Fitting a minibinder to the surface of NrdR

How does a small protein cover an oily patch that is bordered by positive charge? This site on NrdR, a bacterial transcriptional repressor, sets valine, leucine and phenylalanine side chains beside lysines and arginines. A binder has to shield the nonpolar surface from water while leaving the charged groups either solvated or paired.

The target sequence is MRCPFCRSDNDRVIDSRAGDDGASIRRRRECLSCKKRFTTYERFERQFLAVVKKDGEKEPFDRDKIKRGLAKACWKRPVTEDDIEGVITTLETELYGAYESELPSGVLGARLMELLRHLDQVAYVRFASVYREFKDVRDFVDELEPILAESYRSQQGTKSTQSEGAAAPSDLS

The starting binder, with 63 residues and three helices, is SFIDDVRDWMIFLAIAARRGVSPDDLFEFWLFQDPDDEETGRLLESMQREMEAISRRRRAARQ

The two are predicted to dock like this:
């Protein structure tokens, strides 16, 4: 491929690693002209799929844009690039399996929220607050209550679990 | 902590609102932003730096 440093189209692969259970291949390459090294990723080329936005405009489904968006949602979280890549691969497999040509952005957003919920709870809350357009603190409280309740159960799973906090607060604001 | 991280995010959203960045704008940035749009990238970075400064001052004031 064309070298990103000197633009010569003359390189060799020096290392290849399978990623995402074989869904991608990560290759380390060396330019034979300038001897600099760079990394490339290979994936199956999929059919065209459009995302229909809220205003009716369509944009191509672009995994790299979504990957960058997830990285921003996961800013300063203990979430690796491999974790994000796994989410994107899962998302692609599901969407291309279910849709032929286009899907609503709402479907995309909802599925991303579900995947993030299992990956990092802060990233999930960040995405949910944007996707559902939280208006005030109550919206955050409503989203946080189940997460906090689950956290308490996990912390107290080895001790008494029923005698305390039996009634959840009705409002945390 | 989890609560501190959520609070930092709420500060970020308050900064966004003051700068005229809506939740729909953030959703579009996350899903559809062109990587060549350096102006939007700089705006988001500036908002993140402001949030971090505010959060740092609030933690210091609690001590």
């Amino acid at each position: 491929m064309r070298c990103p440093f000197c633009r010569s189209d003359n390189d060799r692969v020096i290392d290849s690693r399978a990623g995402d259970d074989g869904a991608s291949i990560r290759r380390r390459r060396e330019c034979l002209s300038c001897k600099k090294r760079f990394t490339t990723y290979e994936r199956f080329e999929r059919q065209f799929l459009a995302v229909v936005k809220k205003d009716g405009e369509k944009e191509p489904f672009d995994r790299d844009k979504i990957k960058r968006g997830l990285a921003k949602a996961c800013w300063k979280r203990p979430v690796t690039e491999d974790d994000i890549e796994g989410v994107i691969t899962t998302l692609e497999t599901e969407l291309y399996g279910a849709y032929e040509s286009e899907l609503p952005s709402g479907v995309l957003g909802a599925r991303l929220m579900e995947l993030l919920r299992h990956l990092d709870q802060v990233a999930y809350v960040r995405f949910a607050s944007v996707y559902r357009e939280f208006k005030d603190v109550r919206d955050f409280v409503d989203e946080l209550e189940p997460i906090l309740a689950e956290s308490y159960r996990s912390q107290q799973g080895t001790k008494s679990t029923q005698s305390e906090g039996a009634a959840a607060p009705s409002d945390l604001s | 902590s989890f609560i501190d991280d959520v609070r930092d995010w709420m500060i970020f959203l308050a900064i966004a609102a003051r700068r005229g960045v809506s939740p729909d704008d953030l959703f579009e940035f996350w899903l559809f932003q062109d990587p060549d749009d350096e102006e939007t990238g700089r705006l988001l970075e500036s908002m993140q730096r402001e949030m971090e400064a505010i959060s740092r001052r609030r933690r210091a004031a609690r001590q």

All structures and binding effects here are computed, not measured, and may be mistaken. Each variant makes one or more swaps in the reference, meaning the best binder so far, which at first is the starting design.

The swap F2Y is predicted to diminish binding. In the reference, F2 on the binder's first helix nestles among target residues Q121, V122, L144, I147 and L148. Tyrosine adds only a hydroxyl, but these surroundings are mostly nonpolar and may offer little in return for the water it loses. The variant cannot be placed reliably, so this explanation is an inference.

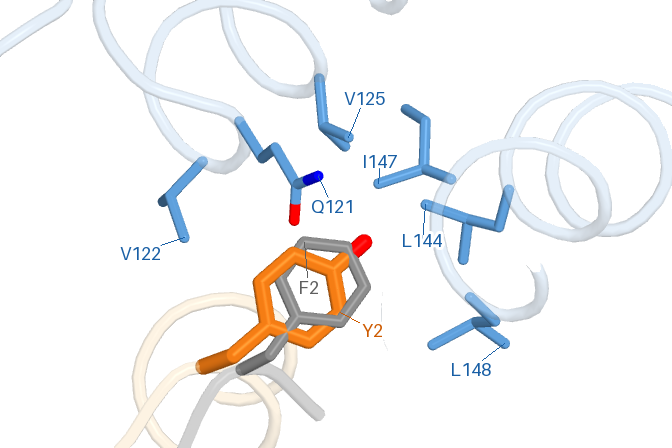
F2Y near target Q121, V122, L144, I147 and L148, with the old side chain gray, the new one orange and target residues blue. Each close-up shows one of several predicted models, with close polar atoms joined by dashes; the text goes by what most predictions agree on, which may be fewer bonds.

With V6Y, a turn further along the same helix, the modelled interface deteriorates sharply. The small valine rests against target V125 and L144, whereas the tyrosine variant has no dependable placement. A large ring probably needs more room than the facing helices allow.

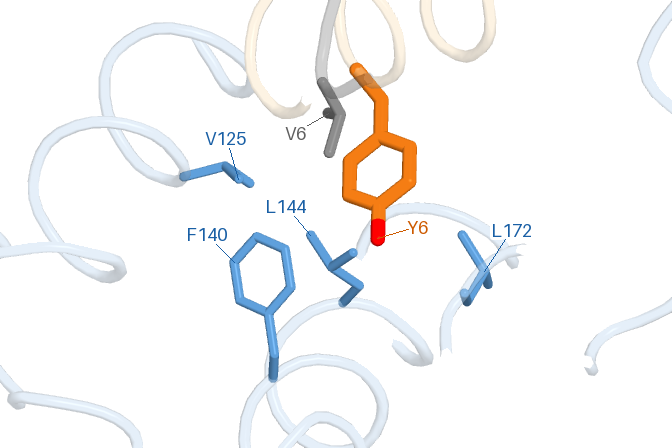
V6Y beside target V125, F140 and L144.

Combining F2V, D5I and D24K is predicted to be very harmful. Together the swaps shrink the ring that meets target L144, I147 and L148 and remove the aspartates that pair with target R77 and K54. Lost packing and lost salt bridges could both matter, but the new arrangement is uncertain and no single swap can be blamed.

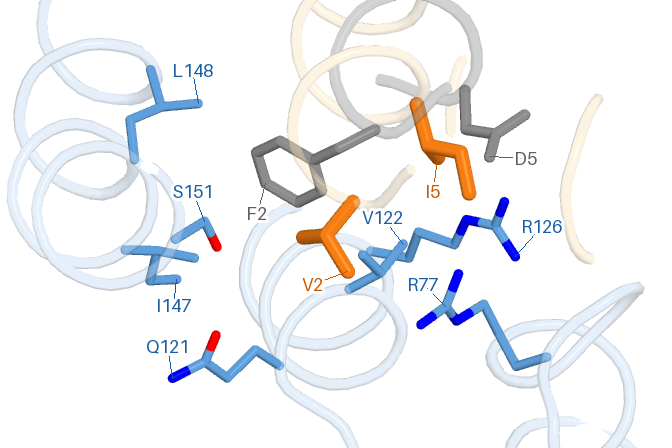
F2V and D5I with target R77, V122, I147 and L148.

L13F is predicted to diminish binding. The leucine, on the first helix, touches target F140, and where the phenylalanine would sit is unresolved. Two aromatic rings can pack well, but only at suitable distances and angles, which this position may not provide.

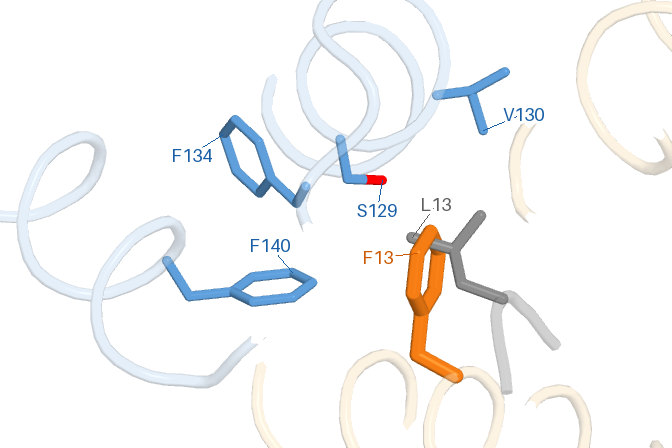
L13F near target V130, F134 and F140.

On the second helix, L31E makes the modelled interface deteriorate. Leucine makes a nonpolar contact with target I66, while the glutamate variant finds no clear binding position. The likely cost is taking a carboxylate out of water and setting it against hydrocarbon.

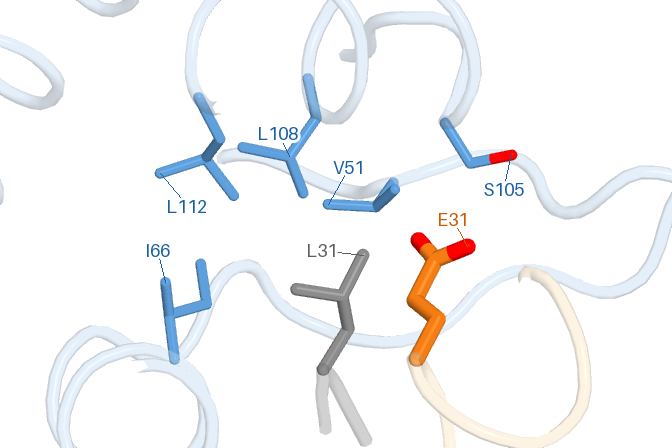
L31E, laid onto the reference pose, with target I66, L108 and L112.

Q33I, in the loop after the second helix, is predicted to be harmful. Glutamine forms a hydrogen bond with target K72, which an isoleucine side chain cannot do. That loss is a plausible cause, although the variant's own contacts are uncertain. The starting design is still the reference.

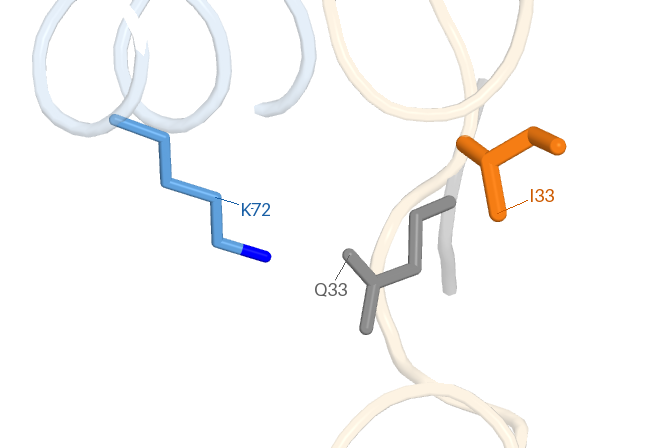
Q33I beside target K72.

L44W, on the third helix, is predicted to boost binding. Leucine has no lasting contact with the target, but the larger tryptophan reaches target K72. Lysine has a long hydrocarbon stem beneath its charge, and a broad indole ring can suit both parts. Elsewhere, binder R7 gains a hydrogen bond to the backbone of target L172, and binder F27 meets target S105. This variant becomes the reference.

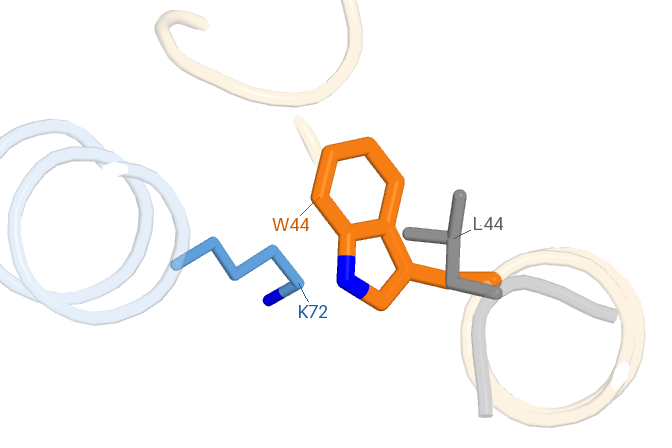
L44W beside target K72.

Making E28Y, D34E and R62L together is predicted to diminish binding greatly. Binder E28 lies against target K53 and forms a salt bridge with it, despite the like charge of target E59 nearby. Binder D34 and R62 only graze target K65 and S173, respectively. The lost salt bridge is the natural suspect, but the variant gives no trustworthy structure and does not separate the swaps.

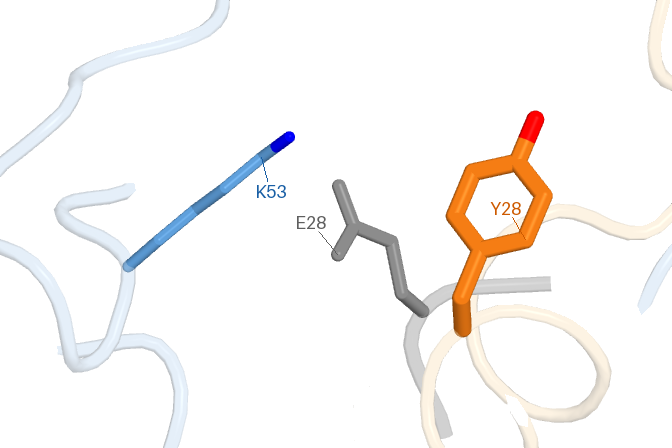
E28Y, laid onto the reference pose, with target K53.

I3L is predicted to be harmless, with no clear benefit. On the first helix, the leucine keeps isoleucine's contact with target L172 and adds target L148. Binder M10 also reaches target V137, while binder R7 loses its hydrogen bond. These changes may offset one another, and the swap is not carried forward.

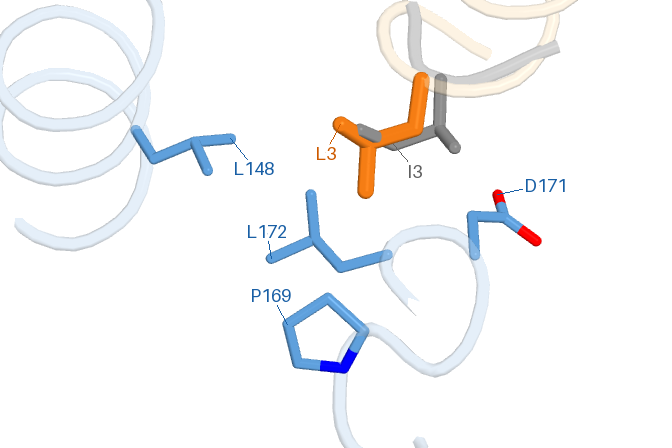
I3L near target L148 and L172.

The modelled interface deteriorates badly with W9L. This first-helix tryptophan both packs against target R126 and F140 and forms a hydrogen bond with target S129. Leucine has less surface and no side-chain donor, so it probably fills neither role, and its placement remains undetermined.

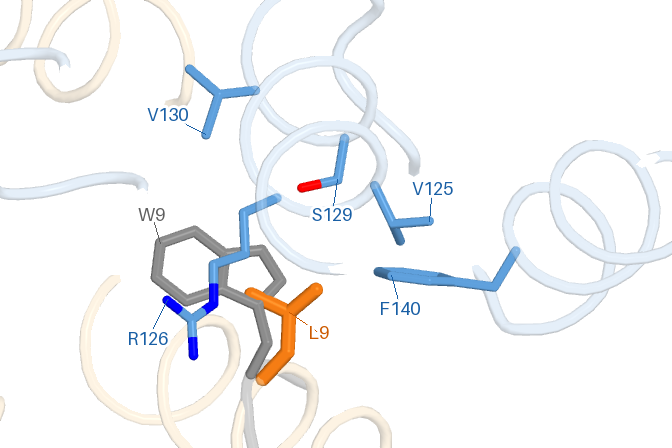
W9L, laid onto the reference pose, with target R126, S129 and F140.

F32Q is predicted to be very harmful. At the end of the second helix, the phenylalanine lies across V51, K53 and E59 on the target's strands. The glutamine variant has no convincing fit. A flexible, polar side chain seems a poor substitute for a flat ring, even beside charged residues.

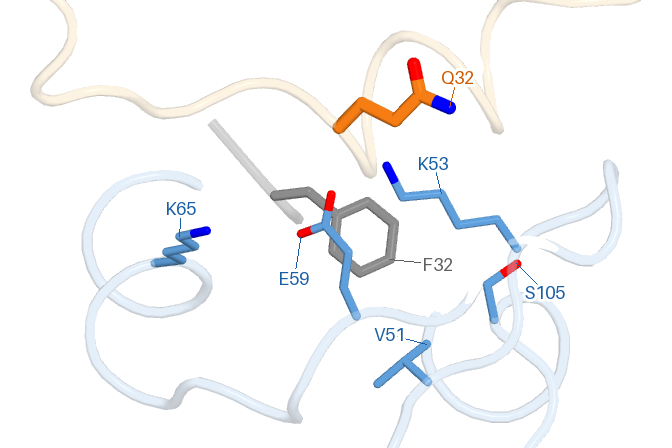
F32Q, laid onto the reference pose, with target V51, K53 and E59.

The variant carrying L31F, P35E and E52A is predicted to diminish binding severely. Binder position 31 trades its current contact with target L108 for target I66, L112 and F127. The new E35 keeps proline's packing against target R68 and adds a salt bridge to it. Against that, A52 gives up packing with target W75 and a salt bridge with target K76, and binder I3 and R7 let go of target L172. New contacts do not guarantee a better interface, and any of these swaps could be responsible.

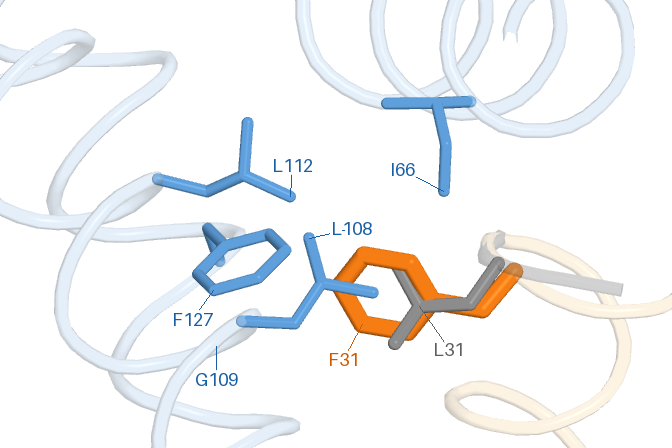
L31F among target I66, L108, L112 and F127.

Under F32V, the modelled interface deteriorates steeply. Valine is nonpolar but apparently too short, as it keeps none of the ring's contacts with target V51, K53 and E59. Binder F27 also loses target S105 and G109, and binder R7 loses its hydrogen bond. Added first-helix packing against target V125 and V137 does not make up the difference.

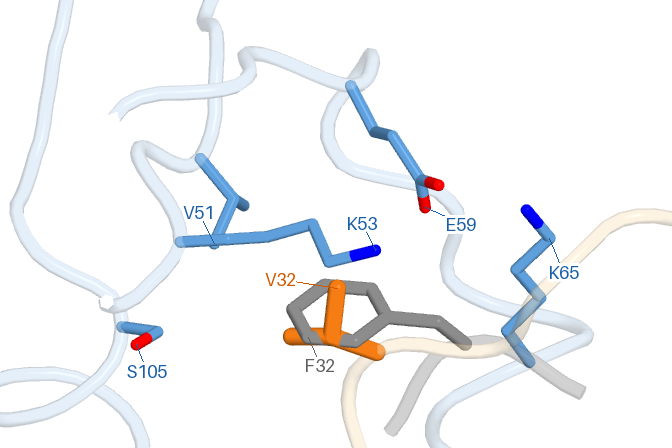
F32V near target V51, K53 and E59.

L26I is predicted to be helpful. Both isomers touch target V130 from the second helix, so the local contacts do not explain the gain. Branching closer to the backbone may adjust how the helix sits: binder P23 now meets target V130, and binder F32 replaces F27 against target S105. The contacts of binder I3 and R7 with target L172 disappear, suggesting that they are dispensable. L26I joins L44W in the reference.

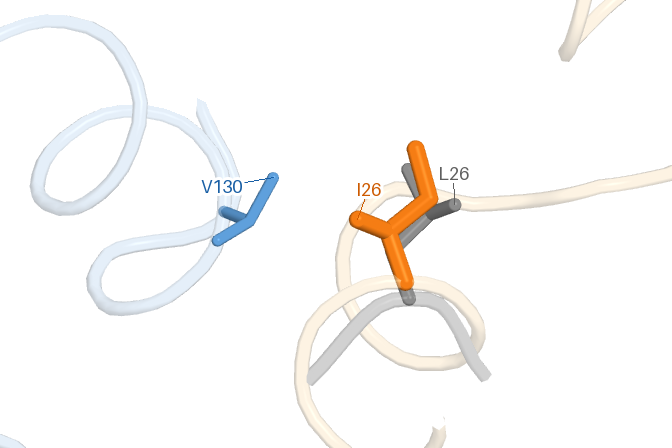
L26I beside target V130.

W44H is predicted to diminish binding greatly. Tryptophan leans on target K72, while the histidine variant cannot be positioned with confidence. Since leucine also does less well here, the advantage probably comes from a large ring surface, which the smaller, more polar imidazole lacks.

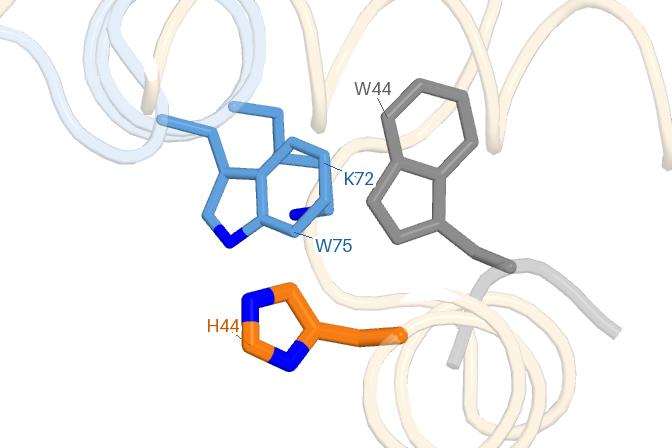
W44H, laid onto the reference pose, with target K72 and W75.

The swap F32I is predicted to be very harmful. Isoleucine still touches target V51, K53 and E59 but loses target S105. Nearby packing shifts, with binder F27 and L31 gaining contacts while binder P23 loses target V130 and binder W30 loses target K72. Glutamine, valine and isoleucine all fall far short here, which points to a need for the ring's size and flat shape.

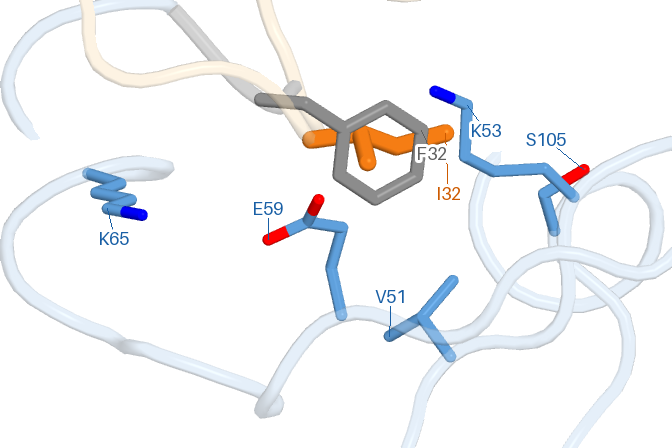
F32I with target V51, K53, E59 and S105.

R62L leaves predicted binding essentially unchanged. Near the end of the third helix, neither side chain holds a contact with the target, and the reference keeps its arginine. This suggests that the earlier harm from E28Y, D34E and R62L comes mainly from one or both of the other swaps.

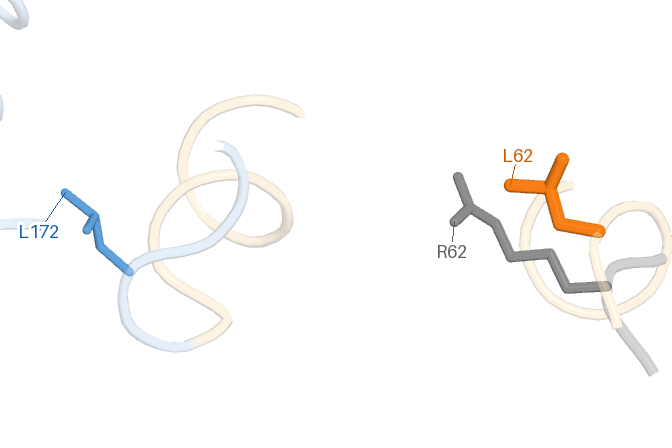
R62L shown with target L172.

With F29I, the modelled interface improves. Both side chains pack against target K72 from the second helix, and neighbouring binder E28 gains packing against target K53. The smaller residue may let the helix settle more comfortably, though the contacts say little about why. The swap is carried forward.

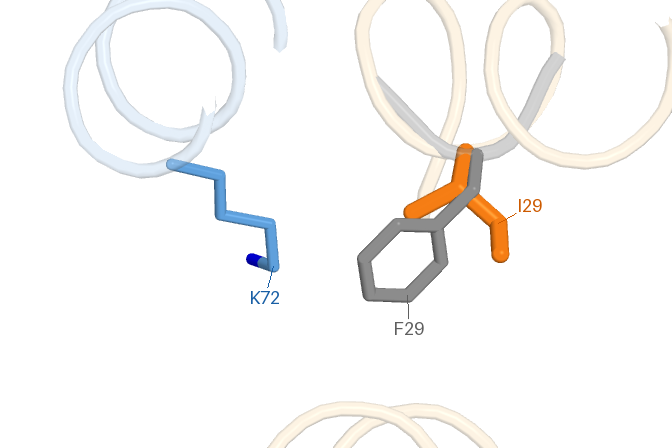
F29I beside target K72.

Together, D24A, W30F and G41D are predicted to boost binding. Alanine at binder position 24 gives up a salt bridge with target K54 but removes a negative charge close to target E133. Binder F30 keeps tryptophan's contacts with target G69, K72, A73, F127 and V130, losing R126. On the third helix, where glycine has no stable contact, D41 forms salt bridges with target R68 and K72. Binder D34 also pairs with target K65, while binder F32 leaves target S105. Better charge matching is a reasonable explanation, but no swap is tested alone. All three enter the reference.

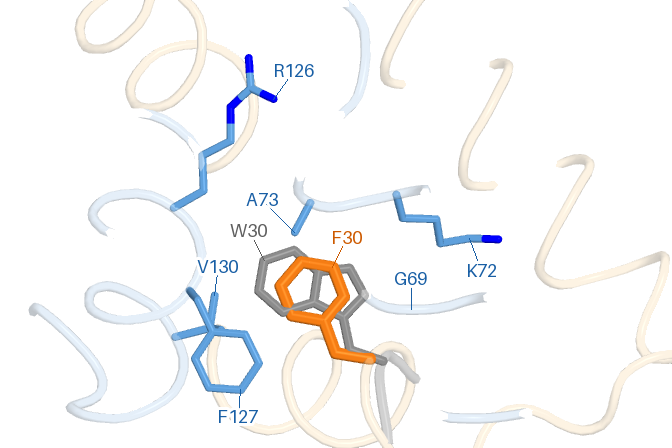
W30F among target G69, K72, A73, R126, F127 and V130.

The best design overall carries D24A, L26I, F29I, W30F, G41D and L44W, and its predicted binding is far better than that of the start.

Its sequence is SFIDDVRDWMIFLAIAARRGVSPADIFEIFLFQDPDDEETDRLWESMQREMEAISRRRRAARQ

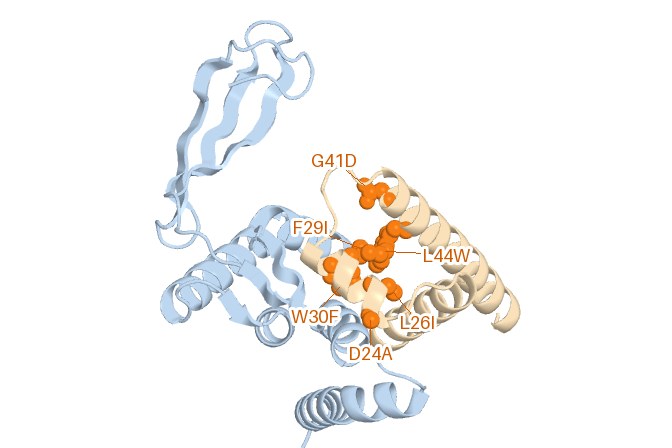
The final complex, with the target pale blue, the binder pale orange and side chains that differ from the start as orange spheres.

Against this target, the predictions favor closely fitted nonpolar side chains with acidic partners around them. On the binder's first helix, that means phenylalanine at 2, a compact valine at 6, tryptophan at 9 for both packing and hydrogen bonding, and leucine at 13. On the second helix they favor isoleucine at 26 and 29, leucine at 31 and especially phenylalanine at 32, with rings at 27 and 30 covering target F127 and V130. Binder Q33 and W44 engage target K72 through a hydrogen bond and a broad ring.

Acidic binder residues at 5, 28, 34, 41 and 52 pair with the target's lysines and arginines, although their value is inferred only from contacts and combined swaps. The predictions argue against adding bulk or a hydroxyl to the first helix's packed face, putting a negative charge at 31, removing the polar group at 33, or replacing the rings at 9, 32 and 44 with smaller side chains.